# Residue replacements in a nanobody against a SpoIIAA-like protein

Target, a SpoIIAA-like protein from Pseudomonadota (possibly one domain of it): MPVHLEFFHPDRIVVGIGRGNVTLEECREFVAGLARAGALHYRKIIDVTSVVPAAVGPVNLIAIEQVLAEHAKERGLVRGPLAIVVERGRSENAVAFKAMAPADRPIEVFYTVREARDWLLRQPVTQPERKAPVAPPVTQ

Starting nanobody (VHH, 116 residues): QLQLVESGGGLVQAGGSLRLSCTASGSVAGMGWFRQGPGKEREFVAYIRVSDGTTYYADSVKGRFTISRDNAKNTLYLQMNSLKSEDTAVYYCAARPSPYSPYMVWGKGTRVTVSS

This is the structural model for those sequences.
């Protein structure tokens, strides 16, 4: 399996470690795995230091974000904060993705899993389900 | 709903220049250009965030391409200079309708062919 998942249920954290050429189909399977484990709302560390650069391009990252959002919406869940761990000198794709991503959750880029975990533990605890509807933005 | 209309594609010699345009029919939080070359997957080219004007470029186009936006016309531009045969692709405009939408809206694309 090109993405290894490790769940820390008491902390509501999931760590995903990608290796090699991760395809969109494998990303869909990754999201389905989060859904089966009840972890769509978990705080997420995604380590792509061992993923080929083409597989972590902003197009692929946008595609997986859409799949995750669809699964969460279907279940009435919010998505947790996202920490992306990249190899030093290879942060530009993740930074571009962060800039293009929706503003509905914190996203940050790190060089080590330890930094990512420290940052996640400082984030607000993610509620598993949406409460009363929030008024839509005025501009829309 | 939100619609994107690209224009400006065509045939150009290597070393030449071309300017792409994309007009959005409604509000956007960000817009960008992506491209798909023959036998390749769609790849990121450039993006601009509307709120602060911050721009992002793929390494392969830095220094040669410039993304810009005319807010009054709701129009995105891509100025492409020093074109190479590797830039041959269908160029797609994409937009995020609001800051909170997880979805990108895509245009139908405009073809750019760079001849050697």
């Amino acid at each position: 399996m090109p993405v290894h998942l490790e769940f820390f249920h008491p902390d509501r954290i999931v760590v995903g470690i990608g290796r090699g050429n991760v395809t969109l189909e494998e990303c869909r399977e990754f999201v389905a795995g989060l859904a089966r484990a009840g972890a769509l709302h978990y705080r997420k560390i995604i380590d792509v230091t061992s993923v080929v650069p083409a597989a972590v391009g902003p197009v692929n990252l946008i595609a997986i974000e859409q799949v995750l959002a669809e699964h969460a919406k279907e279940r009435g869940l919010v998505r947790g904060p996202l920490a992306i761990v990249v190899e030093r000198g290879r942060s530009e794709n993740a930074v571009a993705f962060k800039a293009m991503a929706p503003a509905d959750r914190p996203i940050e880029v790190f060089y080590t899993v330890r930094e990512a975990r420290d940052w996640l533990l400082r984030q607000p605890v993610t509620q598993p389900e949406r409460k009363a509807p929030v008024a839509p933005p005025v501009t829309q | 709903q939100l619609q994107l209309v690209e224009s400006g594609g065509g045939l150009v010699q290597a070393g030449g220049s071309l300017r792409l345009s994309c007009t959005a029919s409604g509000s956007v939080a960000g817009m960008g250009w992506f491209r798909q070359g023959p036998g390749k997957e769609r790849e990121f080219v450039a993006y601009i965030r509307v709120s602060d004007g911050t721009t992002y470029y793929a390494d392969s186009v830095k220094g040669r391409f410039t993304i810009s936006r005319d807010n009054a016309k709701n129009t995105l531009y891509l100025q492409m200079n020093s074109l190479k045969s590797e830039d041959t692709a269908v160029y797609y405009c994409a937009a995020r309708p609001s800051p909170y939408s997880p979805y990108m809206v895509w245009g139908k694309g405009t073809r750019v062919t760079v001849s050697s």

The site comprised helical target residues between Pro58 and Lys73 and between Glu92 and Met100, plus the loop from Ala101 to Asp104. In the starting complex, binder Phe34, Phe44, Tyr47 and Tyr56 covered a hydrophobic patch around target Met100. The binder's CDR3 loop met both the target loop and the helical face at Gln66, Ala69 and Glu70.

All structures and binding outcomes here came from prediction, and none was measured. Numbering is sequential along each chain and follows no antibody scheme. Each replacement was made on the best design so far and was carried forward only where stated.

## Design 1: p.Arg96Leu

Binder Arg96 hydrogen-bonded to the backbone of target Met100 and lay against Ala101 and Pro102. Predicted affinity following p.Arg96Leu turned out far lower than that of the starting design. The variant could not be placed reliably on the target. Leucine's side chain cannot donate a hydrogen bond, so an important anchor was probably lost.

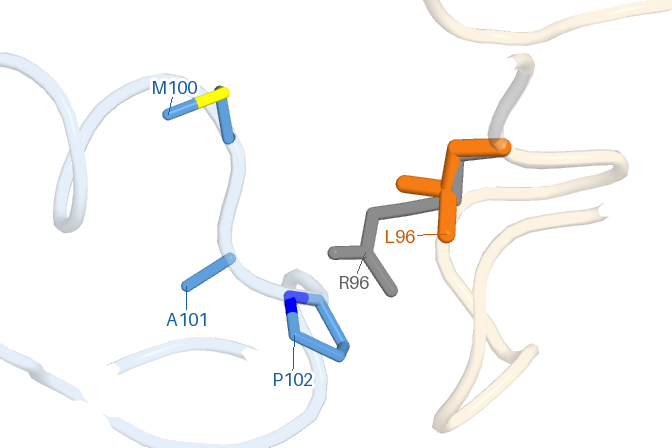
p.Arg96Leu laid onto the earlier pose, with the old side chain gray, the new one orange, and target Met100, Ala101 and Pro102 blue. Dashes in these pictures mark polar contacts in a single prediction; the discussion ignores those that don't recur across predictions.

## Design 2: p.Arg49Glu

Binder Arg49 only grazed target Ala99. After p.Arg49Glu, the binder was predicted to bind far more loosely. No dependable binding arrangement emerged. So faint a contact did not explain the loss, although the charge reversal may have been unfavorable here.

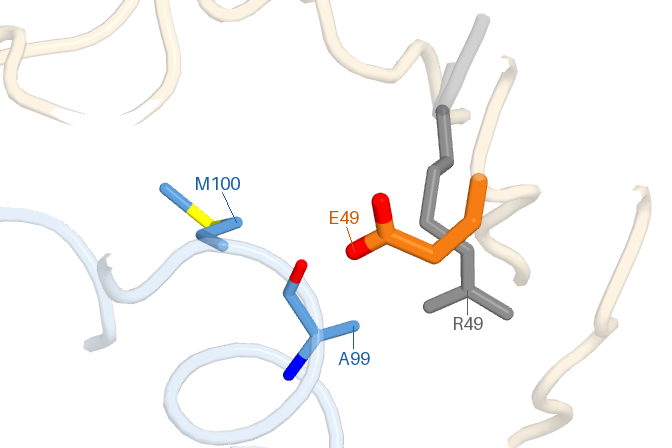
p.Arg49Glu with target Ala99 and Met100.

## Design 3: p.Pro99Ile

Binder Pro99 shared a backbone-to-backbone hydrogen bond with target Ala103. In the modelled complex, p.Pro99Ile was a roughly affinity-neutral change. Isoleucine kept the bond and added packing against Ala103, suggesting that the main chain supplied the useful interaction.

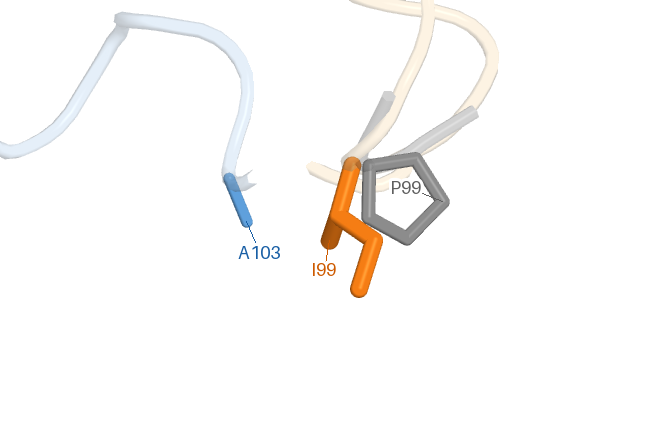
p.Pro99Ile with target Ala103.

## Design 4: p.Tyr47Ala

Binder Tyr47 rested against target Met100. The binder bearing p.Tyr47Ala was predicted to engage the target less tightly than the best design so far. Alanine scarcely reached target Ala99 and Met100. Binder Phe34, Met104 and Trp106 gained contacts with target Pro58, Met100 and Val59, respectively, but these apparently could not replace an aromatic ring against the methionine.

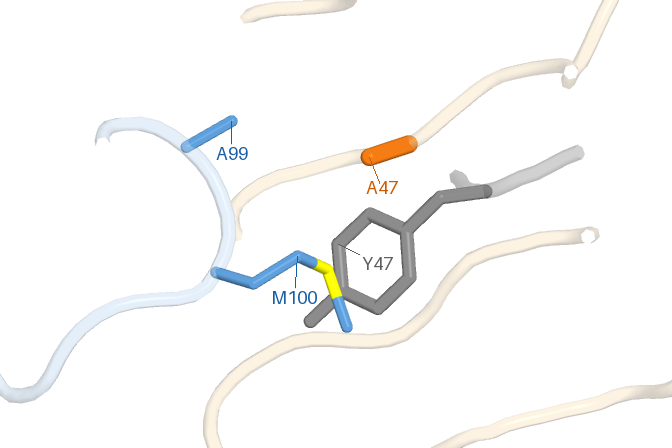
p.Tyr47Ala with target Ala99 and Met100.

## Design 5: p.Arg96His

Histidine replaced binder Arg96, which held the backbone of target Met100 and touched Ala101 and Pro102. Computed affinity turned out far lower. The binder's placement became uncertain. Histidine can donate hydrogen bonds, but it is shorter and mostly uncharged, so polarity alone seemed insufficient.

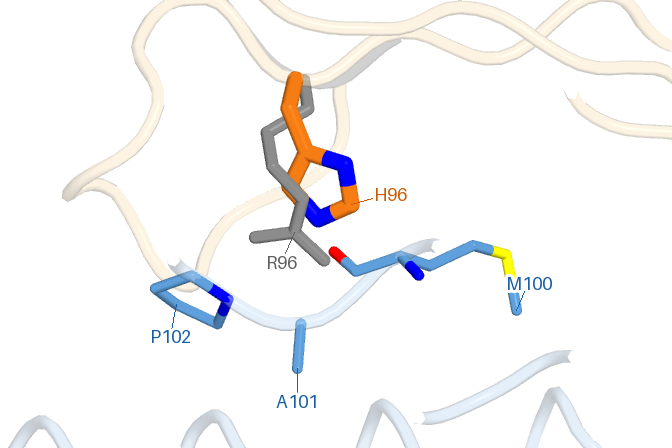
p.Arg96His with target Met100, Ala101 and Pro102.

## Design 6: p.Pro99Phe

Binder Pro99 met target Ala103 through its backbone. After p.Pro99Phe, the binder was expected to bind more loosely. Phenylalanine preserved the hydrogen bond and packed against target Ala103 and Pro136, but the binder shifted, and its Arg96 lost packing with target Ala101 and Pro102. Since isoleucine had been tolerated, the larger ring was the likely cause.

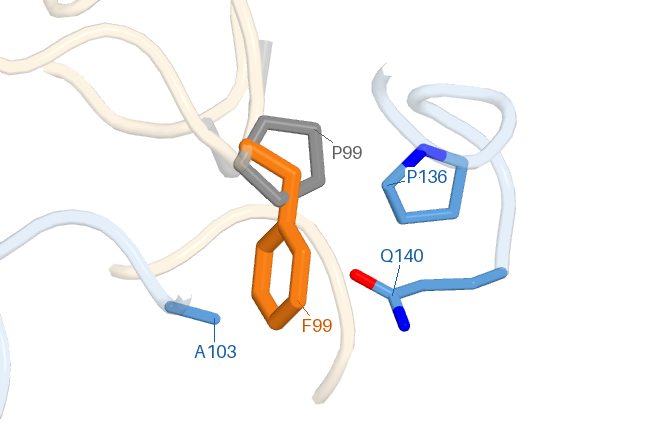
p.Pro99Phe with target Ala103, Pro136 and Gln140.

## Design 7: p.Pro102Val

Binder Pro102 sat against target Ala69. For the complex, p.Pro102Val was predicted to be about neutral for affinity. Valine touched the same alanine, and one small nonpolar side chain apparently stood in for another.

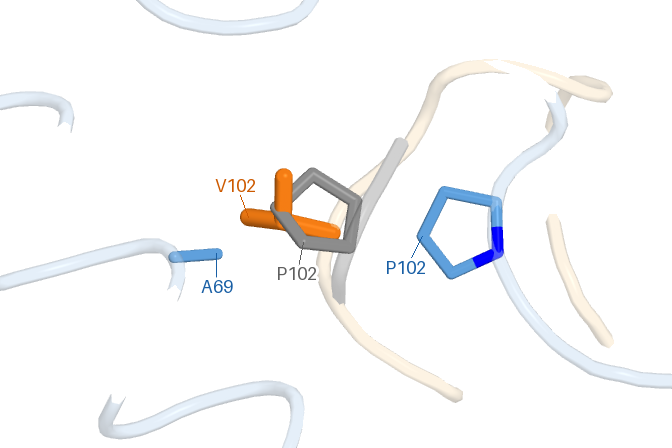
Binder p.Pro102Val with target Ala69 and Pro102.

## Design 8: p.Tyr103Asp

Binder Tyr103 lay along target Gln66 and Glu70. The binder bearing p.Tyr103Asp was modelled as engaging less tightly than the best design so far. Aspartate only brushed Gln66. Binder Pro102 gained contacts with target Glu65 and Gln66, as did binder Trp106 with target Val59. However, binder Arg96 lost its packing against target Ala101 and Pro102, and binder Tyr100 its packing against target Ala103. Removing the ring and putting a negative charge near target Glu70 may both have contributed.

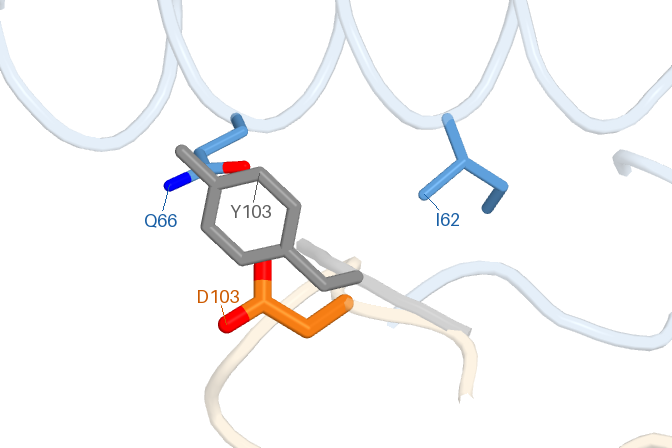
p.Tyr103Asp with target Ile62 and Gln66, the old binder laid onto the new pose.

## Design 9: p.Tyr100Asn

Binder Tyr100 contacted target Ala103 and Asp104. Predicted affinity following p.Tyr100Asn was essentially unchanged. Asparagine stayed against Asp104 and hydrogen-bonded to its backbone, which plausibly offset the lost aromatic surface.

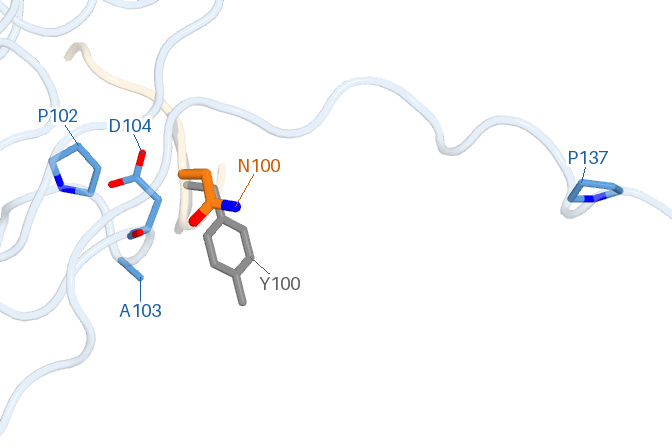
p.Tyr100Asn with target Pro102, Ala103, Asp104 and Pro137.

## Design 10: p.Ser101Val

Binder Ser101 made marginal contact with target Pro102. After p.Ser101Val, the binder was expected to bind much as before. Valine's contact was just as faint, so its extra hydrophobic surface probably went unused.

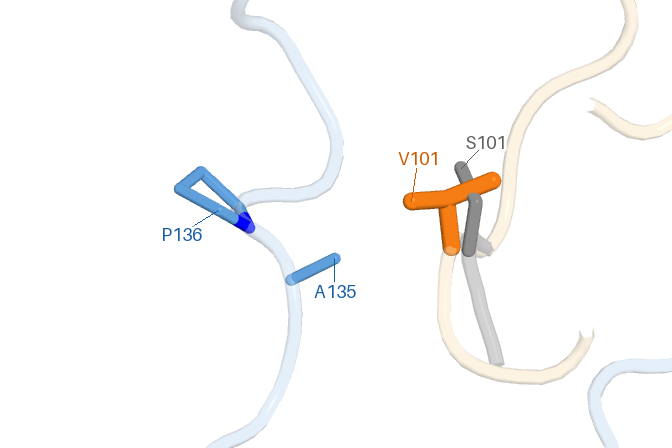
p.Ser101Val with target Ala135 and Pro136.

## Design 11: p.Tyr47Met

Methionine replaced binder Tyr47, whose ring met target Met100. In the modelled complex, this was a strongly affinity-reducing change. No trustworthy pose was found. Together with the alanine result, this suggested a need for the rigid tyrosine ring beyond simple hydrophobicity. The contacts did not explain why methionine fared worse than alanine.

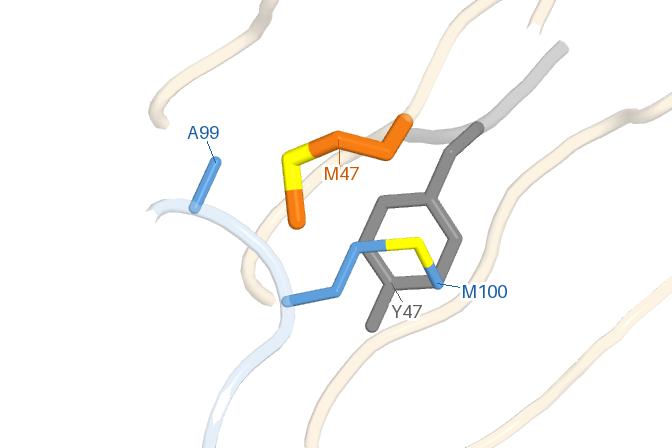
p.Tyr47Met with target Ala99 and Met100.

## Design 12: p.Arg49Lys

Binder Arg49 lay just within reach of target Ala99. The binder bearing p.Arg49Lys was predicted to engage more tightly than the best design so far, and the replacement was carried forward. Lysine also only grazed Ala99, leaving the gain unexplained by contacts. Given the glutamate result, a positive charge on a slimmer side chain may have suited this position.

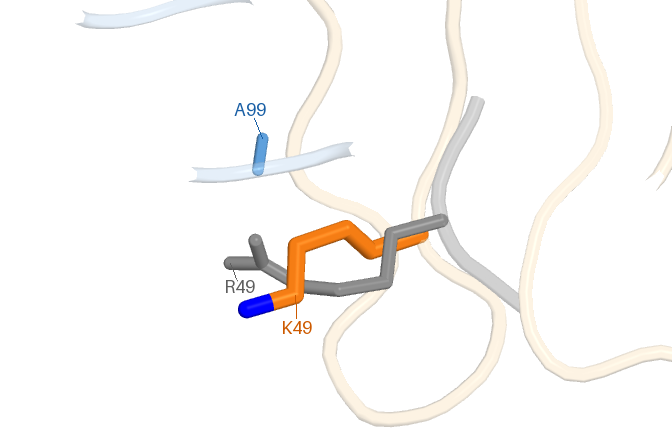
p.Arg49Lys with target Ala99.

## Design 13: p.Arg96Val

In the binder carrying Lys49, Arg96 still bonded to the backbone of target Met100 and leaned on Ala101 and Pro102. Computed affinity following p.Arg96Val turned out far lower. The variant had no well-defined position on the target, probably because valine offered neither arginine's reach nor its charged, hydrogen-bonding tip.

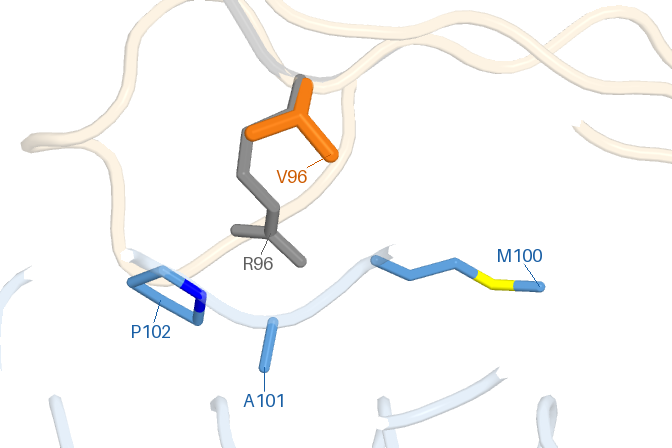
p.Arg96Val laid onto the earlier pose, with target Met100, Ala101 and Pro102.

## Design 14: p.Pro102Ile

In the best design so far, binder Pro102 only skimmed target Gln66, Ala69 and Pro102. After p.Pro102Ile, the binder was predicted to bind tighter, and the replacement was carried forward alongside Lys49. Isoleucine packed against target Ala69 and Lys73. Binder Met104 gained contact with target Ile62, and binder Lys62 regained a salt bridge to target Glu92 seen in the starting complex. Being longer than valine, isoleucine may have covered the helical face better, although valine had been tried only with Arg49 present.

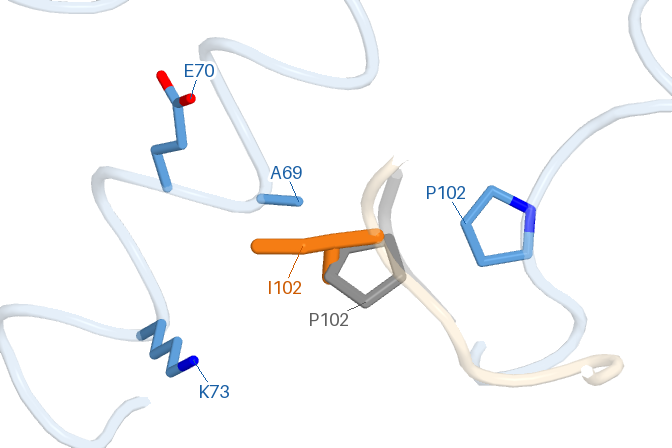
Binder p.Pro102Ile with target Ala69, Glu70, Lys73 and Pro102.

## Design 15: p.Arg96His on p.Arg49Lys + p.Pro102Ile

Binder Arg96 had retained its hydrogen bond to the target Met100 backbone and its contacts with Ala101 and Pro102. In this complex, p.Arg96His was again predicted to reduce affinity greatly. The binder could not be placed with confidence, suggesting that the retained replacements had not eased its dependence on arginine.

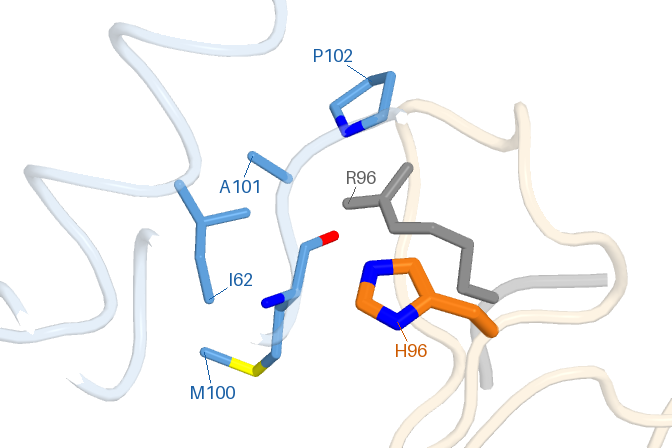
p.Arg96His with target Ile62, Met100, Ala101 and Pro102.

## Design 16: p.Ser101Trp

Binder Ser101 still hardly met target Pro102. The binder bearing p.Ser101Trp was computed to engage less tightly than the best design so far. Despite its size, tryptophan made only the same glancing contact. Binder Met104 gained a backbone hydrogen bond to target Gln66 but lost its packing against Ile62. Unlike the smaller valine, the bulky ring may have disturbed CDR3.

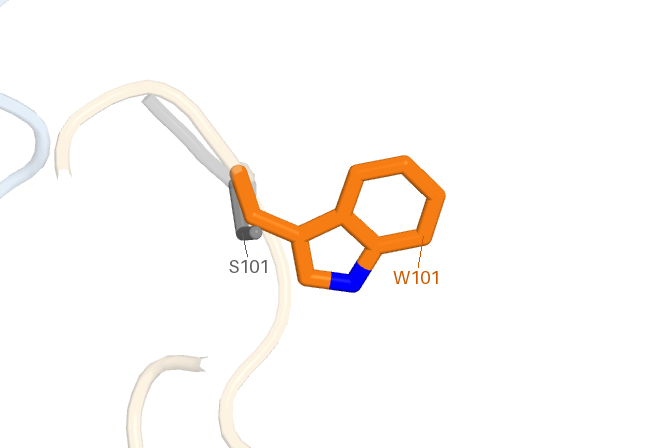
p.Ser101Trp, with no target residue close enough to be drawn.

## The resulting nanobody

The overall best was design 14, p.Arg49Lys + p.Pro102Ile, which was predicted to bind far better than the starting nanobody and had a confidently modelled interface.

Final sequence: QLQLVESGGGLVQAGGSLRLSCTASGSVAGMGWFRQGPGKEREFVAYIKVSDGTTYYADSVKGRFTISRDNAKNTLYLQMNSLKSEDTAVYYCAARPSPYSIYMVWGKGTRVTVSS

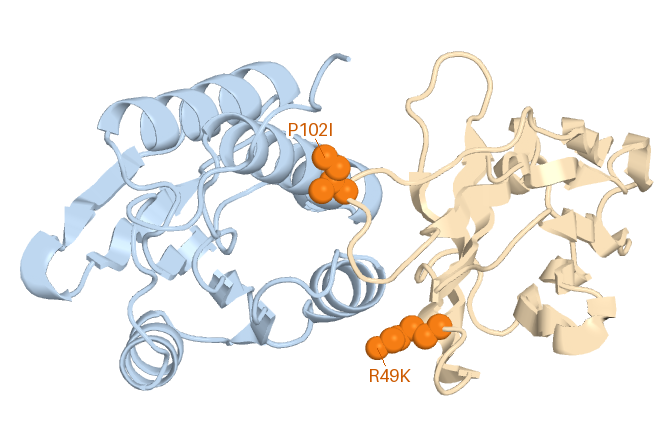
The whole final complex, with the target pale blue, the binder pale orange, and the side chains of p.Arg49Lys + p.Pro102Ile as orange spheres.

## What this target wants from a binder

The predictions favored an interface built around target Met100, with binder Arg96 hydrogen-bonding to its backbone and binder Tyr47 packed against it. Every replacement tried at these positions lowered predicted binding. Binder Phe34, Phe44 and Tyr56 covered the surrounding hydrophobic surface, Met104 met target Ile62, and Lys62 paired with target Glu92, though none of these was varied.

Against the target's helical face, the predictions favored isoleucine at binder position 102, reaching Ala69 and Lys73, and tyrosine at 103, lying along Gln66 and Glu70 and hydrogen-bonding to Glu70 in the final model. Lysine was preferred at binder position 49, where it rested against target Ala99 in that model.

Binder positions 99, 100 and 101 tolerated isoleucine, asparagine and valine, respectively, without clear gain. The predictions argued against giving up binder Arg96 or Tyr47, placing acidic residues at 49 or 103, and adding bulky aromatic rings at 99 or 101.